Designing a nanobody against a PAS fold protein

The target is a PAS fold-containing protein from Devosia enhydra. Its site spans a face of beta strands, the adjoining loops and a helix near the N-terminus.

Target sequence: MSMSSVAAFETLRIVDLPVPACVAAHRIIRACNVEFAGLFGHDRETLSGMSFKALYPDLEDFVAIGRRWRRGMAAGLVYSDERIMQDREGRRFWARMDGRALGGEDPLALALYICQPTGRPVPSSGLTPRQAQILTLVAAGRSSPDIARELGLSPRTVEAHRARLMRAAGVANSAALIAWFERMGG

Starting nanobody: DVQLVESGGGLVQPGGSLRLSCAASGDISSFLLIGWYRQAPGKQRELVATIILGDFIYYADSVKGRFTISRDNAKNTVYLQMNSLRPEDTAVYYCNAILVSRSARFQDYWGQGTLVTVSS

Predicted structure:
């Protein structure tokens, strides 16, 4: 997919999608529908040209998320994750993102994303971004070694975070932690 | 559920032509995108051509000018016309389609693949 595909953006009728959606080139938004812009408190025009980093509460999350998405969308695969995002007023919310590369060797060169708020409350006690990442991956059924590989941590570090999350949630095992997380959402 | 069935693969000499077909069990006009990937031995699967949102067509640089993607909505079929074939086009060719589900998730579908061998 060439960087000169601006005319292609104009012919891509993203407004016809029934869900909040955008197309981004190297994670810079090139087109989005009203539903997508509305999730973040923006106009479509204002959001066009913005980097995805404006939608995350922490720059470290932005970089790490980008690495995961590049791997996850390789070879035409759909990649999905759930994360805390931020609107223009700083309000945080859980959202599920699905992404699919539209072309090119680098999956991030041009990709289509859909975004849906999950309704899960953001904990007021302040989960750290790392704790939120680990909790989300635990809820997706990932093992500590897989999570460690994904996040660039040791398995021992991931296990320590899981233990802290279990204590904070008042549960004795990972299955109960997952159940606790699911009850928070909705 | 959607099923995709490829056909039309085979052995062809360099410079030759083949037409691949992807028959879909669902209405292809409802797909967010539908198109073709290929995987050569020992290589990662790569995009060949796709029709996105019914209006936009993308071709990989390696096939542009030689391959043409098209669709026939009445037959629920997508075609890949491959002309001026080269040995490096040898691969298993896969049909791929994406829908948006009721729960606002991408659902992807892949065919079984059809082998194209370009050899003297």
């Amino acid at each position: 997919m060439s960087m000169s595909s601006v005319a292609a953006f104009e012919t891509l009728r993203i407004v016809d999608l029934p869900v909040p959606a955008c197309v981004a080139a190297h994670r810079i938004i090139r087109a989005c529908n009203v539903e997508f812009a509305g999730l973040f408190g923006h106009d479509r025009e204002t959001l066009s040209g913005m980097s995805f980093k404006a939608l995350y509460p922490d720059l470290e999350d932005f970089v790490a998320i980008g690495r995961r998405w590049r791997r996850g969308m390789a070879a035409g695969l759909v990649y999905s994750d759930e994360r805390i995002m931020q609107d223009r007023e700083g309000r945080r919310f859980w959202a599920r993102m699905d992404g699919r590369a539209l072309g090119g060797e680098d999956p991030l060169a041009l990709a289509l994303y859909i975004c849906q708020p999950t309704g899960r409350p953001v904990p007021s006690s302040g989960l750290t971004p790392r704790q939120a990442q680990i909790l989300t991956l635990v809820a997706a059924g990932r093992s500590s070694p897989d999570i460690a590989r994904e996040l660039g941590l040791s398995p021992r570090t991931v296990e320590a975070h899981r233990a802290r999350l279990m204590r904070a949630a008042g549960v004795a095992n990972s299955a109960a932690l997952i159940a606790w997380f699911e009850r928070m959402g909705g | 559920d959607v099923q995709l069935v490829e056909s039309g693969g085979g052995l062809v000499q360099p410079g030759g032509s083949l037409r691949l077909s992807c028959a879909a069990s669902g209405d292809i006009s409802s797909f967010l995108l539908i198109g073709w990937y290929r995987q050569a031995p020992g290589k990662q699967r790569e995009l060949v051509a796709t029709i996105i949102l019914g209006d936009f067509i993308y071709y990989a640089d390696s096939v542009k000018g030689r391959f043409t993607i098209s669709r026939d909505n009445a037959k629920n079929t997508v075609y890949l016309q491959m002309n001026s074939l080269r040995p490096e086009d040898t691969a298993v060719y896969y049909c791929n389609a994406i829908l948006v589900s009721r729960s606002a998730r991408f659902q992807d579908y892949w065919g079984q693949g059809t082998l194209v061998t370009v050899s003297s």

Numbering is sequential along each chain and follows no antibody scheme. All structures and binding outcomes here are computed predictions, not measurements. Each trial mutates the parent sequence, meaning the best design so far.

Trial 1. Problem: If V100P in CDR3 were the only change, would binding remain the same? Solution: No, predicted binding falls sharply, and the mutation is dropped. Binder Val100 rests against target Val19, whereas the proline variant cannot be placed reliably. Proline restricts the backbone and lacks an amide hydrogen, so it may distort the loop.

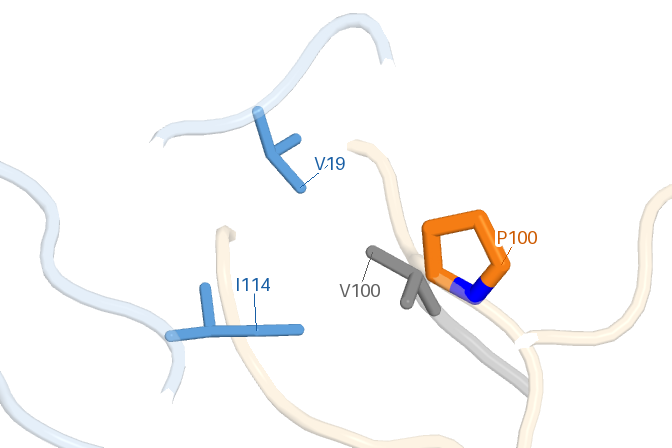
V100P beside target Val19 and Ile114, with the old side chain gray, the new one orange and target residues blue. These views use one predicted model apiece and draw its polar contacts as dashes; the text goes by what most predictions agree on, which may be fewer bonds.

Trial 2. Problem: Does F106S in CDR3 improve recognition of the target? Solution: No, predicted recognition is far worse, so Phe106 stays. Its ring lies among target Val78, Asp98, Gly99, Arg100, Leu112 and Ile114, and its backbone hydrogen-bonds to Asp98. Small, polar serine probably cannot cover this strand surface, and no dependable binding arrangement emerges.

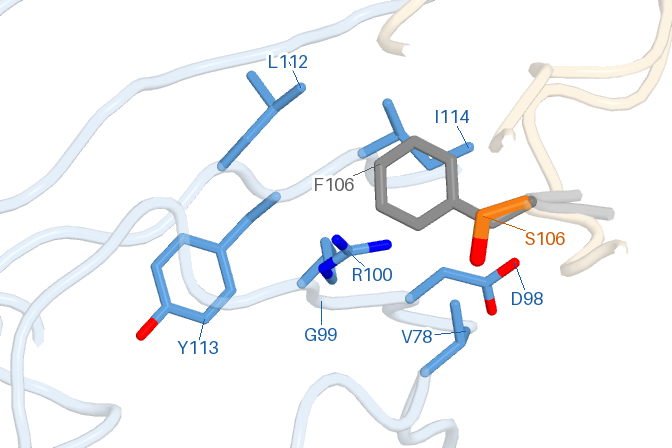
F106S, laid onto the earlier pose, among target Val78, Asp98, Leu112 and Ile114.

Trial 3. Problem: Do L32W in CDR1 and I98W and A104N in CDR3 make a better or a worse binder? Solution: A much worse one is predicted, and none is kept. In the parent sequence, Leu32 meets target Leu17 and Leu112, Ile98 meets target Arg100, and Ala104 meets target Gln116. The variant's placement is uncertain. The tryptophans may crowd the interface, but no mutation can be blamed individually.

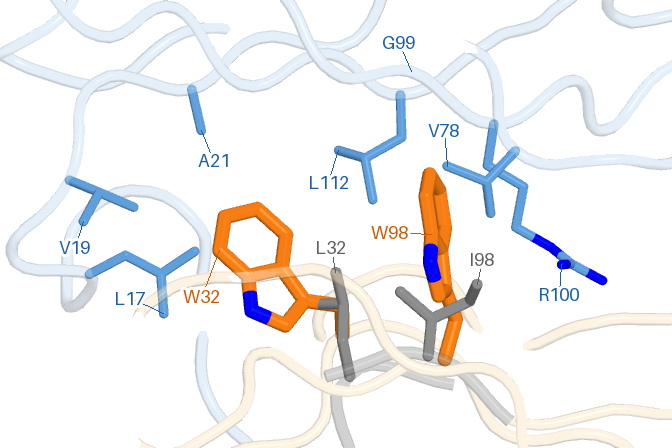
L32W and I98W near target Leu17, Arg100 and Leu112.

Trial 4. Problem: If we swap in L33F, Y58H and F106Y, one in each CDR, does the binder hold on differently? Solution: Yes, its modelled hold is far weaker, and the parent sequence stands. Binder Leu33 originally touches target Arg100, while Tyr58 touches target Gly103 and hydrogen-bonds to the Gly104 backbone. With these and the Phe106 ring altered together, no reliable complex forms, and the cause remains unresolved.

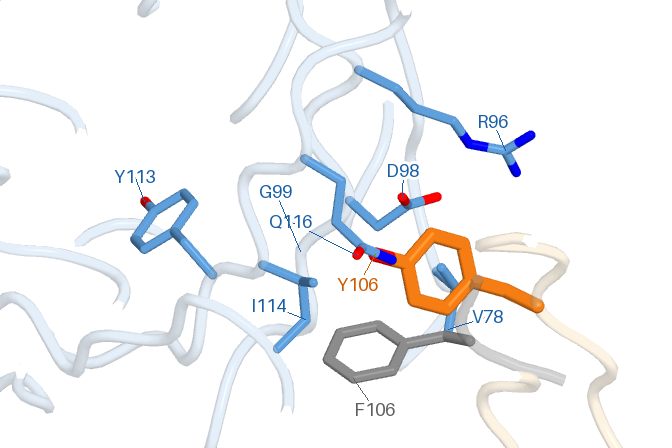
F106Y near target Val78, Asp98, Gly99 and Ile114.

Trial 5. Problem: With Y58I in CDR2 as the only difference, would binding stay the same? Solution: No, predicted binding increases, and Y58I joins the parent sequence. Isoleucine trades tyrosine's contacts with target Gly103 and Gly104 for one with Leu102. A compact hydrophobic side chain may suit this loop well enough to outweigh the lost hydrogen bond.

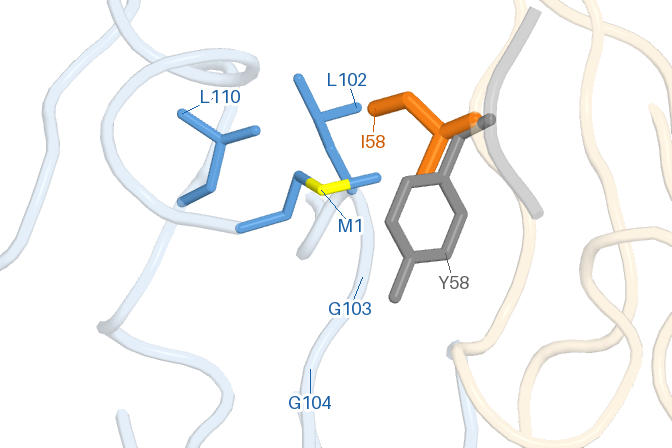
Y58I beside target Leu102, Gly103 and Gly104.

Trial 6. Problem: Do I58V, A104P and F106V confer better recognition? Solution: No, computed recognition worsens greatly, and all are discarded. Beforehand, binder Ile58 touches target Leu102, and Ala104 touches target Val19 and Gln116; afterwards, no contacts can be trusted. Proline may bend CDR3, or valine may underfill the space of binder Phe106, but the effects are not separated.

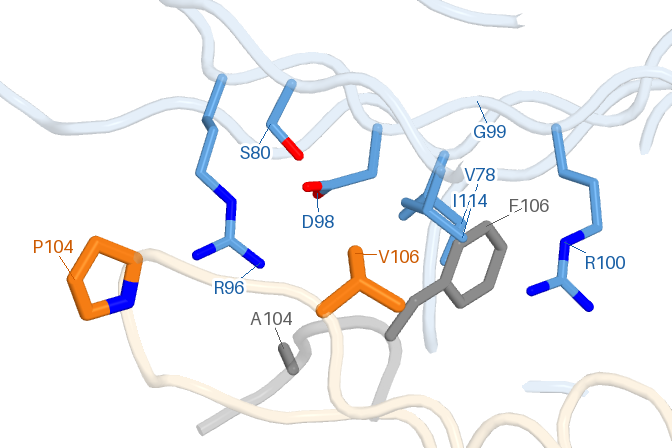
F106V and A104P near target Val78, Arg96, Asp98 and Ile114.

Trial 7. Problem: Does G54E in CDR2 make the binder better or worse? Solution: Neither; predicted binding is comparable, and glycine stays. Binder Gly54 has no lasting target contact, while glutamate forms a salt bridge with target Arg13. The cost of stripping water from the charges, or of losing glycine's backbone freedom, may cancel the gain.

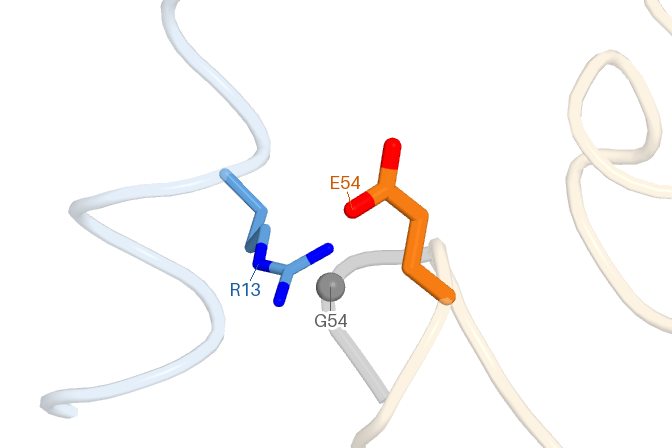
G54E and target Arg13, with the old binder laid onto the new pose.

Trial 8. Problem: With L33Y swapped into CDR1, does the binder hold the target any differently? Solution: Yes, it is predicted to lose much of its hold, so Leu33 remains. Leucine lies against target Arg100, but the tyrosine variant finds no convincing fit. An aromatic ring may be too bulky here, which is also consistent with trial 4.

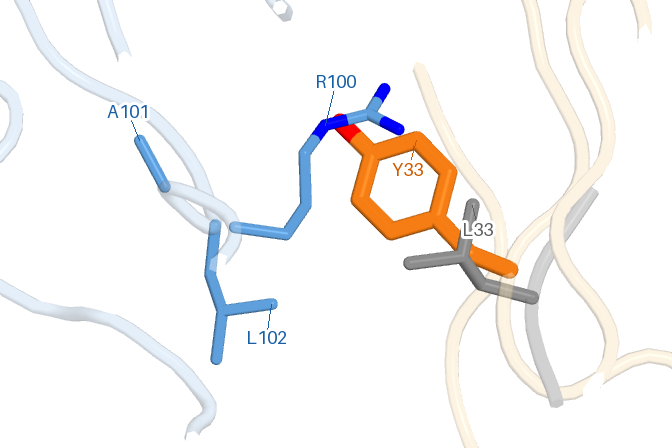
L33Y beside target Arg100, Ala101 and Leu102.

Trial 9. Problem: If V100I were the sole change, would binding be the same? Solution: No, computed binding improves, and V100I is carried forward. Like valine, isoleucine contacts target Val19. Its extra carbon probably fills this hydrophobic spot more fully, without the backbone constraint of proline.

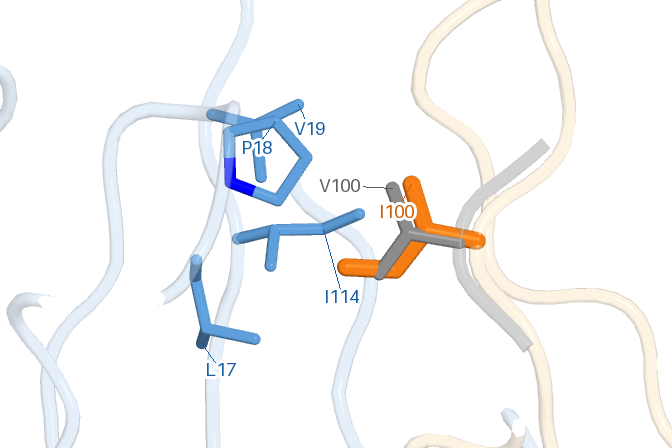
V100I beside target Leu17, Pro18, Val19 and Ile114.

Trial 10. Problem: Do S30T, I58V and I98L improve recognition? Solution: Yes, predicted recognition improves, and all three enter the parent sequence. Binder position 30, in CDR1, has no steady contact either way, position 58 shifts from target Leu102 to Met1, and position 98 stays against target Arg100. Binder Leu47, Ile52 and Phe56 gain contacts with target Gly103, Phe9 and Ser5, respectively. Meanwhile, binder Leu32 eases away from target Leu17 and Leu112, and binder Tyr37 loses its packing against Arg100. This suggests a resettled interface, with no single mutation earning the credit.

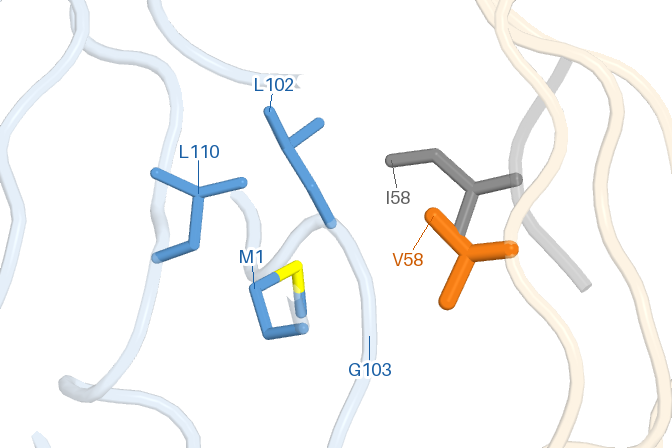
I58V near target Met1, Leu102 and Gly103.

Trial 11. Problem: Would you judge the L98D variant a better or a worse binder? Solution: A far worse one in the prediction, so Leu98 is retained. Aspartate still touches target Arg100 and adds a salt bridge, while binder Leu32 and Ile100 gain contacts with target Leu112 and Leu17, respectively. These gains do not explain the loss. Burying a charge where leucine or isoleucine fits may cost more than the bridge returns.

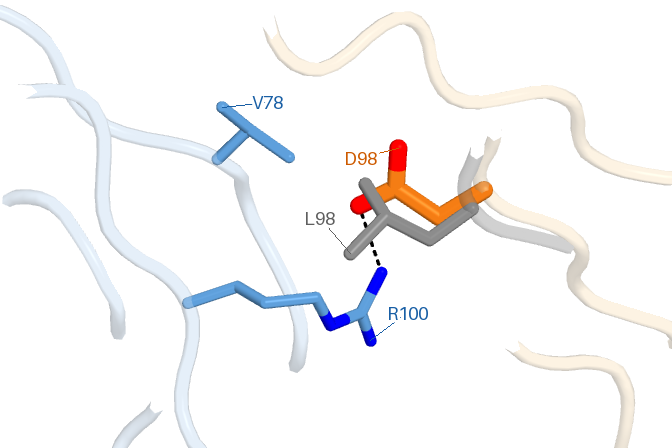
L98D beside target Val78 and Arg100.

Trial 12. Problem: If we swap in L32W alone, does the hold change? Solution: Yes, the modelled hold weakens, and the mutation is rejected. Leucine only grazes target Leu17 and Leu112; tryptophan presses against both, but binder Phe56 loses target Ser5. The larger ring may nudge the binder out of position.

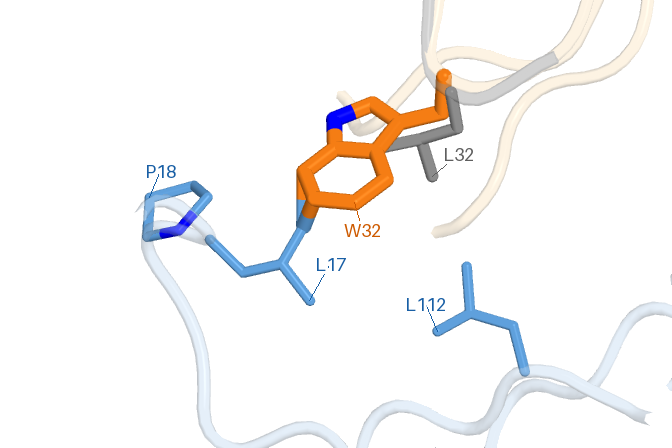
L32W beside target Leu17, Pro18 and Leu112.

Trial 13. Problem: Would binding be unchanged with N96G as the only mutation? Solution: No, it is expected to decrease, so Asn96 stays at the base of CDR3. Glycine removes its hydrogen bond to target Arg100, and packing against target Ala75 passes from binder Tyr37 to Arg45. The missing bond, perhaps with a looser loop, is the likely cause.

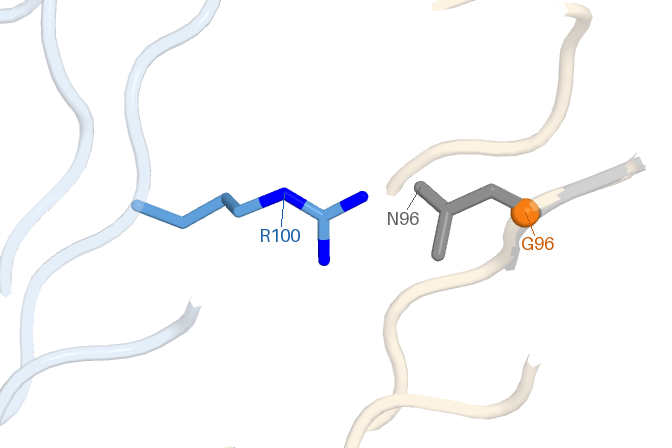
N96G beside target Arg100.

Trial 14. Problem: Does L53F in CDR2 confer improved recognition? Solution: No, predicted recognition is about the same, and Leu53 is kept. Leucine touches target Arg13, while phenylalanine also reaches Phe9, Leu17 and Leu112. The contacts do not explain why this broader footprint brings no benefit.

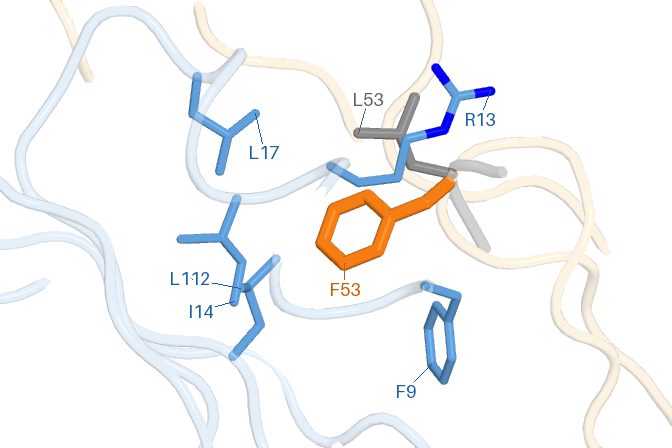
L53F among target Phe9, Arg13, Leu17 and Leu112.

Trial 15. Problem: Does F106N yield a better or a worse binder? Solution: A far worse one is predicted, and the parent sequence is unchanged. Binder Phe106 covers the target strands, now including Tyr113, whereas the asparagine variant has no trustworthy placement. As with serine, a smaller polar group seems unable to replace the ring.

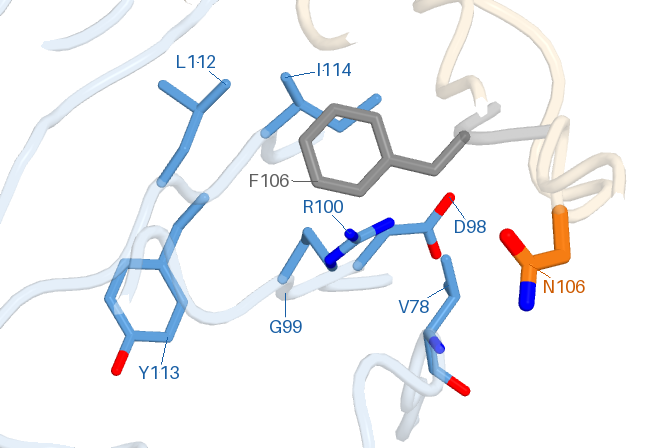
F106N, laid onto the earlier pose, among target Val78, Leu112, Tyr113 and Ile114.

Trial 16. Problem: If F56M, N96Q and R105K go in together, does the binder hold on differently? Solution: Yes, its computed hold drops steeply, and none is adopted. In CDR2, methionine loses phenylalanine's contacts with target Ser5 and Phe9. In CDR3, Gln96 preserves the hydrogen bond to target Arg100, but Lys105 loses the hydrogen bond to target Ser80 and the salt bridge to Asp98 while staying near the target's positive Arg96. Binder Tyr37 also loses target Ala75. Any of these losses could contribute.

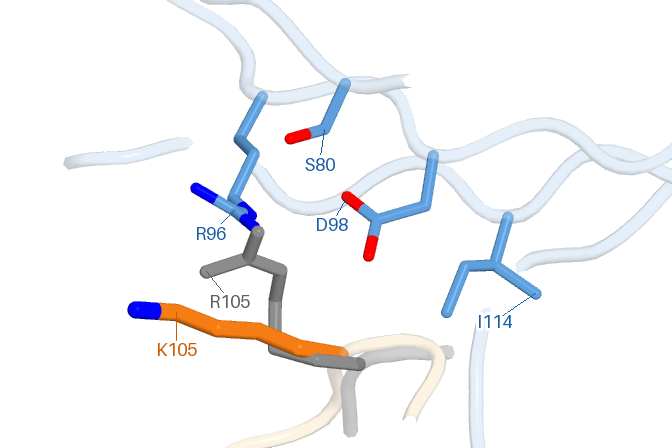
R105K near target Ser80, Arg96 and Asp98.

Trial 17. Problem: If L98I, I100A and F106L were the only differences, would binding remain the same? Solution: No, predicted binding falls greatly, and the parent sequence stands. Binder Ile98 still meets target Arg100, but Ala100 loses target Pro18 and Val19. Binder Leu106 keeps the backbone hydrogen bond yet no longer reaches target Arg100, Leu112 or Tyr113. Elsewhere, binder Ile52 gains target Leu12, Ala104 gains target Val19, and Phe56 loses target Ser5. Thinner CDR3 packing is a plausible joint cause.

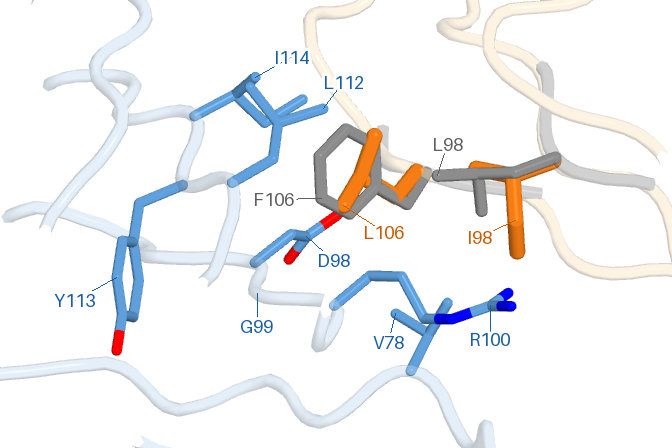
F106L and L98I near target Val78, Arg100, Leu112 and Ile114.

The best design comes from trial 10. It differs from the start by S30T, Y58V, I98L and V100I, and is predicted to bind far better, with a confidently modelled interface.

Final sequence: DVQLVESGGGLVQPGGSLRLSCAASGDISTFLLIGWYRQAPGKQRELVATIILGDFIVYADSVKGRFTISRDNAKNTVYLQMNSLRPEDTAVYYCNALLISRSARFQDYWGQGTLVTVSS

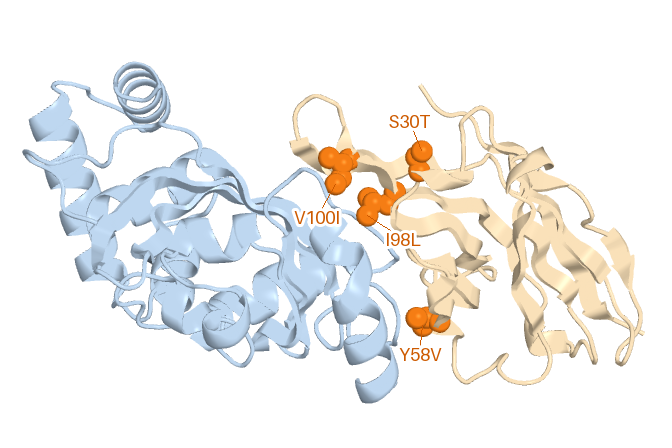
The final complex, with the target pale blue, the binder pale orange and side chains that differ from the start as orange spheres.

The predictions favor a binder that lays Phe106 across the target's strands and surrounds target Arg100 with aliphatic Leu33 and Leu98 and hydrogen bonds from Tyr37 and Asn96. They favor isoleucine at binder position 100, against target Pro18 and Val19, and a compact hydrophobic residue at position 58. Binder Arg105, paired with target Asp98, and Phe56, against the helix, appear worth keeping, though neither is mutated alone.

They disfavor small polar replacements for binder Phe106, tyrosine at 33, tryptophan at 32, glycine at 96, aspartate at 98 and proline at 100. Added salt bridges and larger rings bring no predicted gain in these trials, which suggests that this site mainly rewards hydrophobic side chains of closely matched size.